The binder covers a mostly helical surface of a RelE/ParE family toxin from Gemmatimonas sp., the toxin of a type II toxin-antitoxin system. Alanines and larger hydrophobic side chains fill the middle of this surface, with acidic residues around the rim. The binder is an 80-residue miniprotein that meets it with its first two helices. All structures and outcomes here are in silico predictions from a model, not measurements.

Target sequence: MPRPVLPTPVADADIADAFAWNEVRVRGHGSDFLAELAATFSFLEEFPGAYLKMRGETRRAVVLRFPYGVFHLVDPDSTSVTGVLHFRRDPPAWPVNTDV

Starting binder sequence: MKKKKKKIRMLIYIRYRVTLALVAKIKKDPSPEAVDLAEDLKKDLEDRLKKKKISKKEKAIIRRAIRLLRIILKKYKKKK

The predicted pose of the binder on its target:
């Protein structure tokens, strides 16, 4: 019974921003970040409850080698990724939404 | 190995979602930096397409992402 890891539109934007930020700093670091993020998502797919709840029902996983948290909710049939935020900018000062 | 295949599948999924976000961003607010990022992502996807351990469904996802990037890059390609 598959339990998909499903980013919200907000999380999709977070991931794209993180890719951009890291890739601009050093070519290739954006791709390295996505590889580590994929490892984190794969872990959450298999062990969705492995990280403790930090606020309400929201849990935070960490991305290896990169200072990002993967904020997620464990639903009956899926794991929803609600944010992917840098530790020092968590939460970001600008609106985090998909209304554009 | 099963863990490695799951990681590869997840990476393809994430790259596709990043592709959609970046294409949307370029359409709304093109910049040389965004075009460079799209080129980097396209190259990464092309490298992934060469892997033998990718399912037909996953290959289709990668090809779709590459197509989207190719279209947007053709429009904003460096030409002067």
């Amino acid at each position: 019974m598959p339990r998909p890891v499903l980013p919200t539109p907000v999380a999709d934007a977070d991931i794209a921003d993180a890719f951009a930020w890291n890739e601009v700093r050093v070519r290739g670091h954006g791709s390295d970040f996505l590889a580590e993020l994929a490892a984190t998502f794969s872990f959450l797919e298999e062990f969705p409850g492995a990280y403790l709840k930090m606020r309400g029902e929201t849990r935070r996983a960490v991305v290896l080698r990169f200072p990002y948290g993967v904020f997620h909710l464990v639903d009956p049939d899926s794991t929803s990724v609600t944010g992917v935020l840098h530790f020092r900018r968590d939460p970001p000062a600008w609106p985090v939404n998909t209304d554009v | 190995m099963k863990k490695k295949k799951k990681k590869i599948r997840m990476l393809i999924y994430i790259r596709y979602r990043v592709t959609l976000a970046l294409v949307a961003k370029i359409k709304k607010d093109p910049s040389p930096e965004a075009v460079d990022l799209a080129e980097d992502l396209k190259k990464d996807l092309e490298d992934r397409l060469k892997k033998k351990k990718i399912s037909k469904k996953e290959k289709a996802i990668i090809r779709r992402a590459i197509r989207l990037l190719r279209i947007i890059l053709k429009k904003y390609k460096k030409k002067k």

R17G, in the binder's first helix, is predicted to be severely damaging. In the starting design, R17 forms a salt bridge with target D12, lies against target P7 and hydrogen bonds to its backbone. Glycine offers no side chain for this and tends to weaken helices. The model cannot place the variant reliably, which suggests that the arginine anchors the complex.

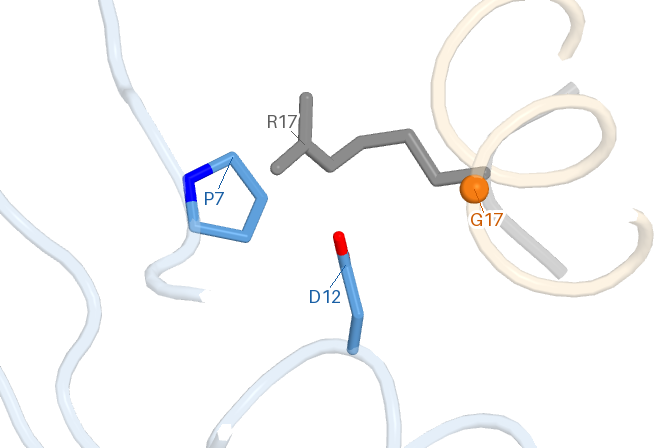
R17G near target P7 and D12, with the old side chain in gray, the new residue in orange and target residues in blue. Each close-up shows one of several predicted models, with close polar atoms joined by dashes; the description keeps to bonds found in a majority of the models.

The calculation favors K25R, also in the first helix, and this variant becomes the working design. Both lysine and arginine pair with target D17, but arginine's broad guanidinium group may suit the carboxylate better. A salt bridge also appears between binder D40 and target R27, so the benefit need not be local.

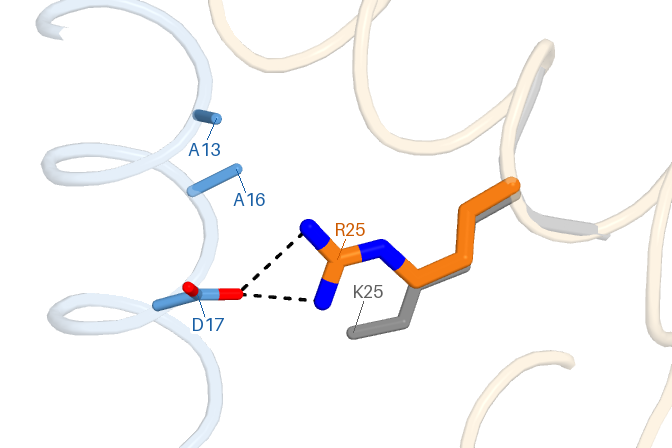
K25R with target A13, A16 and D17.

L41I, in the second helix, is much less likely to bind, by the model. Isoleucine touches target F19 as leucine does, but binder V18 loses contact with target F19 and L34. Binder K6 trades its hydrogen bond to target S42 for a salt bridge with E45. Branching close to the backbone may shift how the helices sit on the hydrophobic patch.

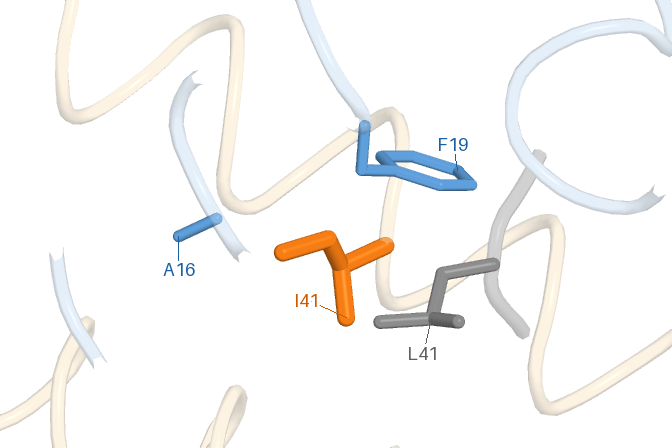
L41I beside target A16 and F19.

K6R, near the start of the first helix, is predicted to boost binding and joins K25R in the working design. The lysine has a backbone hydrogen bond to target S42 and a salt bridge with E46, whereas the arginine rests against S42 and pairs with E45. Its reach plausibly suits this acidic edge. Farther away, binder D44 gains a hydrogen bond to target S31.

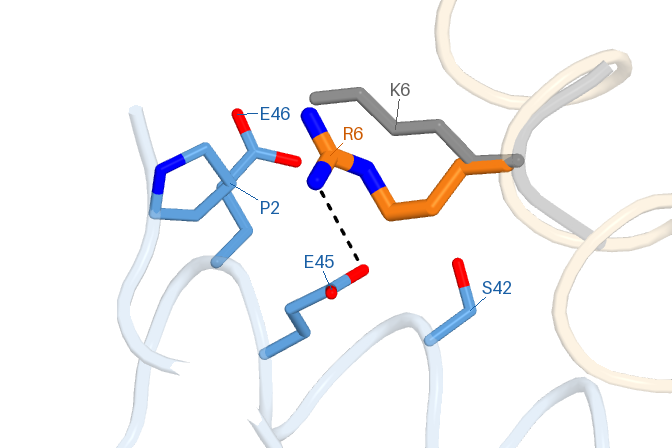
K6R among target P2, S42, E45 and E46.

In the second helix, L37Q is computed to be strongly unfavorable. Leucine lies across target F19, A20 and E23, while glutamine keeps only A20. A polar amide is probably a poor cover for this largely nonpolar spot. Binder L11 also comes away from target A35.

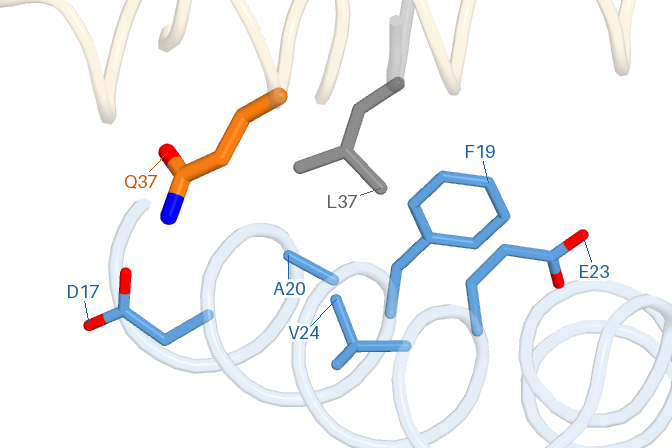
L37Q with target D17, F19, A20, E23 and V24.

Y13V, in the first helix, is predicted to be tolerated. Tyrosine hydrogen bonds to the backbone of target V5 and leans on P7, while valine makes no lasting contact. These peripheral interactions seem dispensable, though with no gain the working design keeps tyrosine.

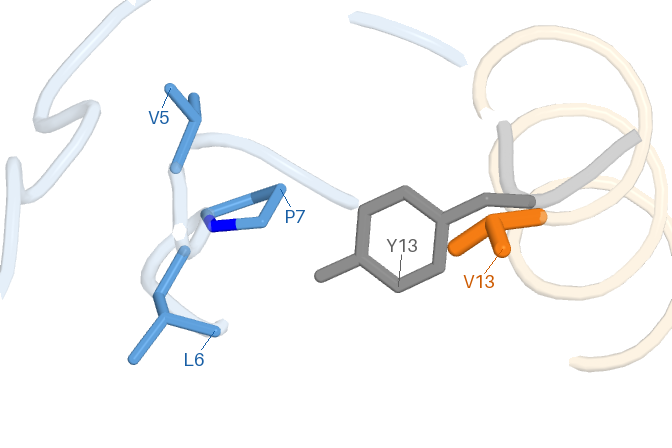
Y13V next to target V5, L6 and P7.

The calculation heavily disfavors R17E. Glutamate replaces the arginine that engages target P7 and D12, and no reliable binding arrangement emerges. Repulsion from D12 may contribute, but glycine fares badly too, so losing arginine's charge and hydrogen bonding is the likelier common cause.

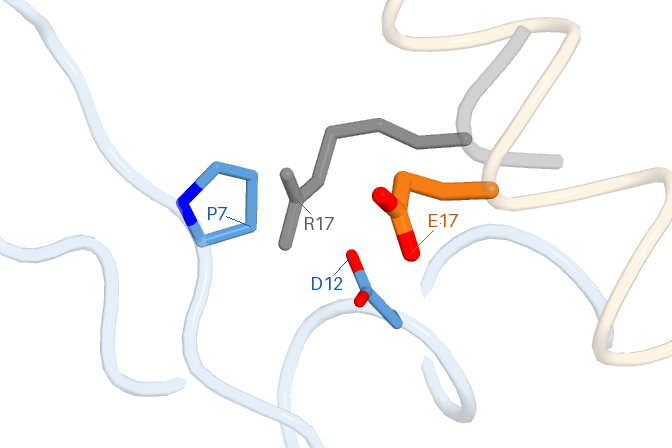
R17E with target P7 and D12.

M10I, in the first helix, is predicted to be advantageous and is carried forward with K6R and K25R. Isoleucine keeps methionine's contacts with target A38, F41 and E45 and adds S42. Binder K7 now reaches target A38 and binder I14 reaches target L34, although binder Y13 leaves target P7. The compact, less flexible side chain may seat the helix more snugly.

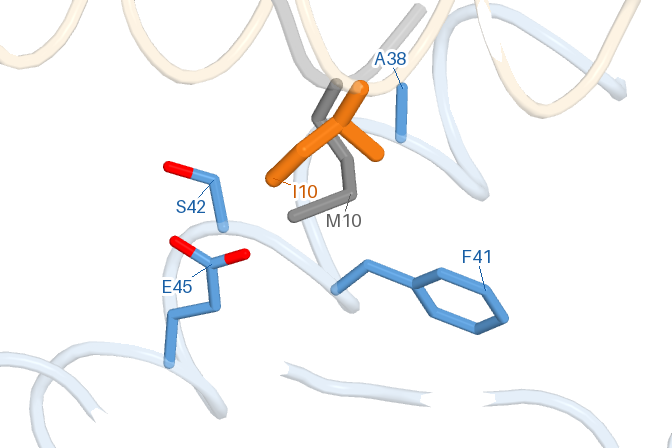
M10I against target A38, F41, S42 and E45.

L37F is predicted to diminish binding sharply. The ring retains leucine's contacts with target A20, E23 and V24 and reaches W94, but gives up F19. Binder V18 also loses target F19, and binder I14 loses target L34. Hydrophobicity alone appears insufficient here, perhaps because a bulkier shape disturbs the surrounding fit.

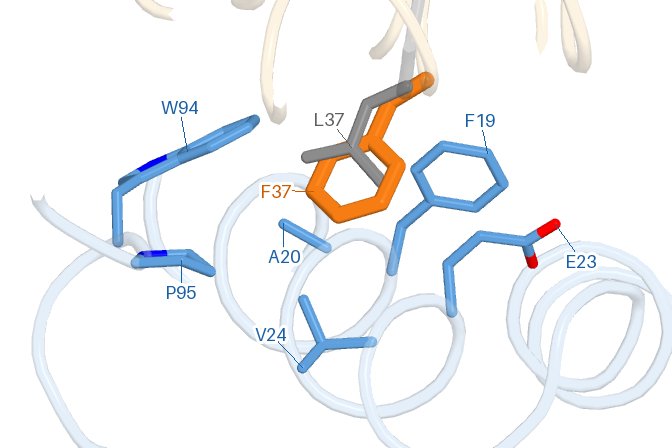
L37F with target F19, A20, E23, V24, W94 and P95.

P32K, in the second helix, is computed to be neutral and is not kept. Neither residue stays in contact with the target, which probably explains why the added positive charge makes little difference.

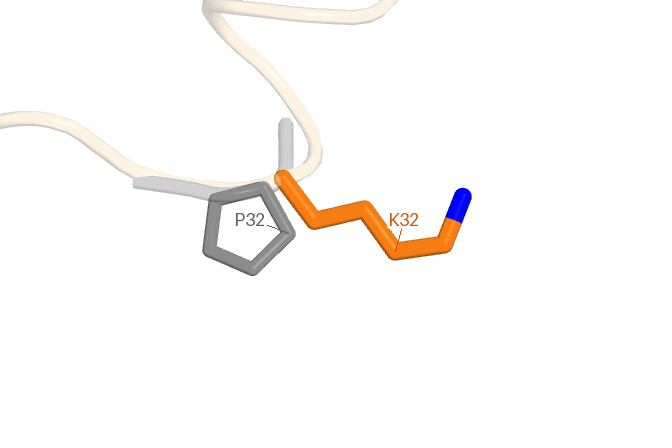
P32K, with no target residue close enough to draw.

I72A, in the third helix, leaves predicted binding about the same, and the working design retains isoleucine. Both side chains lie away from the interface. The result says little about whether the smaller residue affects the binder's own stability.

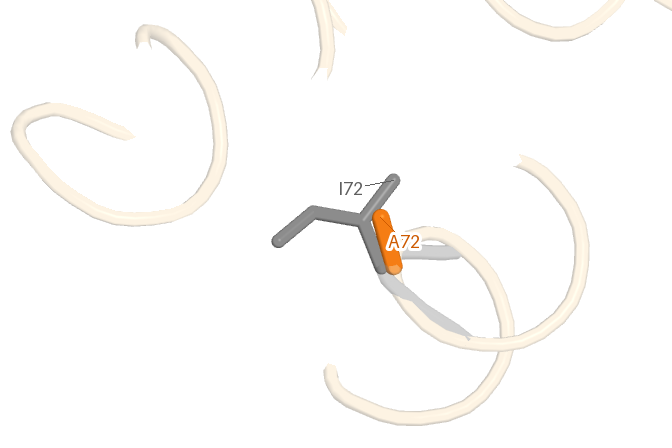
I72A, shown without target residues because none is nearby.

R9L, in the first helix, is disfavored by the calculation. Arginine forms a salt bridge with target E45, while leucine finds no steady partner. Binder R6 also loses target S42 and E46, and binder L37 loses target F19. The acidic edge seems to call for a positive charge here.

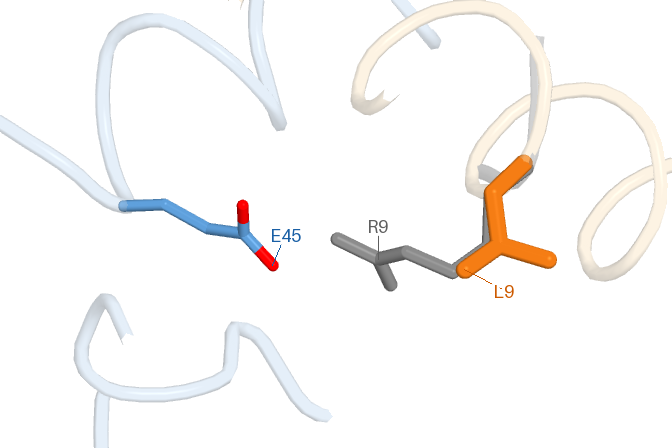
R9L near target E45.

The model finds L11A, in the first helix, tolerated, and it is not adopted. Leucine covers target L34, A35 and A38, whereas alanine only grazes A38. Binder R15 gains contact with target L34 and a hydrogen bond to the backbone of S31, which may compensate. Even a well-packed hydrophobic residue can be replaceable.

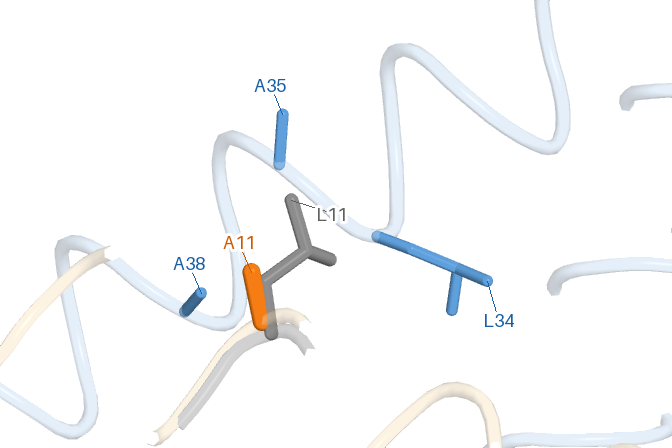
L11A with target L34, A35 and A38.

L37E is predicted to be highly damaging. Of leucine's partners, target F19, A20, E23 and V24, glutamate keeps only A20, and it brings a negative charge near E23. As with phenylalanine, binder I14 loses target L34 and binder V18 loses target F19. Glutamine, phenylalanine and glutamate all forfeit this position's contact with F19, suggesting that leucine's particular nonpolar shape matters.

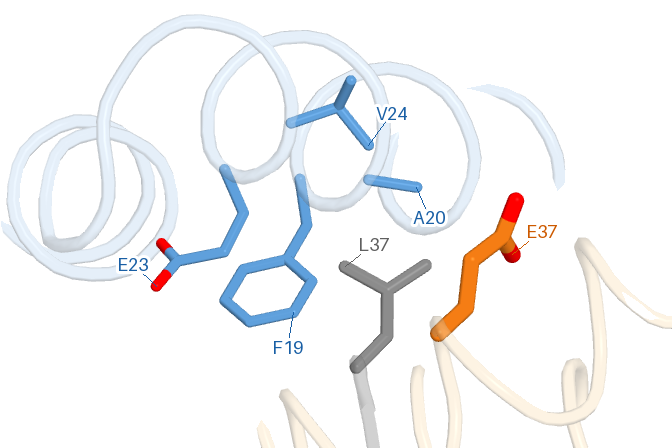
L37E beside target F19, A20, E23 and V24.

D40E, in the second helix, is computed to be unfavorable. Both acids pair with target R27 and sit near the like-charged E23, but glutamate no longer packs against E23, and binder L37 loses target F19. Since the charge is unchanged, the extra length is the probable liability.

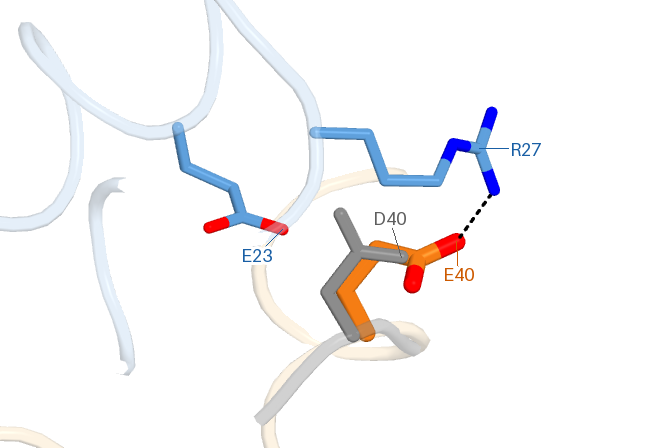
D40E with target E23 and R27.

With I14V, in the first helix, the binder is less likely to bind, by the model. Isoleucine contacts target L34, L37, A38 and F41, while valine holds only L34 and F41. Binder L37 again loses target F19. Removing a single carbon appears to leave this hydrophobic site underfilled.

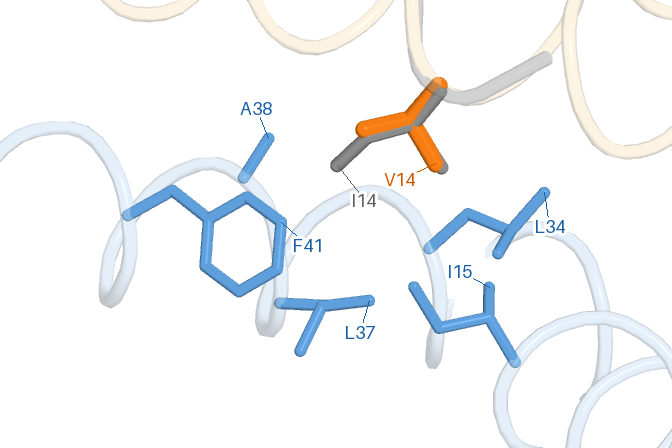
I14V among target I15, L34, L37, A38 and F41.

The best design overall carries K6R, M10I and K25R. The model is confident in its interface and predicts it to be far more favorable than the start.

Final binder sequence: MKKKKRKIRILIYIRYRVTLALVARIKKDPSPEAVDLAEDLKKDLEDRLKKKKISKKEKAIIRRAIRLLRIILKKYKKKK

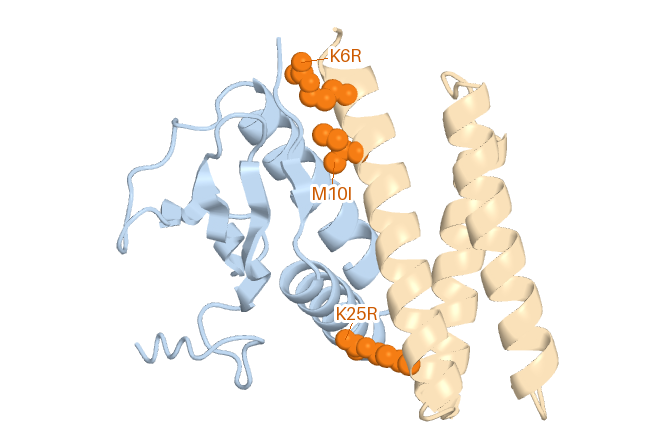
The final complex, with the target in pale blue, the binder in pale orange and the side chains that differ from the start as orange spheres.

For this target, the predictions favor a closely fitted aliphatic center bordered by positive charges. In the center, they prefer isoleucine at binder positions 10 and 14, against the target helix bearing L34, A38 and F41, and leucine at binder positions 37 and 41, against target F19. Contact with F19 looks especially important, since many of the disfavored variants lose it from binder V18 or L37.

At the rim, the predictions favor arginine at binder position 17 facing target D12 and P7, at 25 facing D17, and at 6 and 9 facing the E45 and E46 edge. Binder position 40 does better with aspartate than glutamate beside target R27. Binder positions 11, 13, 32 and 72 accept the substitutions tried. The changes to avoid, by the model, are removing the positive charge at binder position 9 or 17, placing a polar or aromatic residue at 37, shortening 14, lengthening 40 and moving the branch point at 41.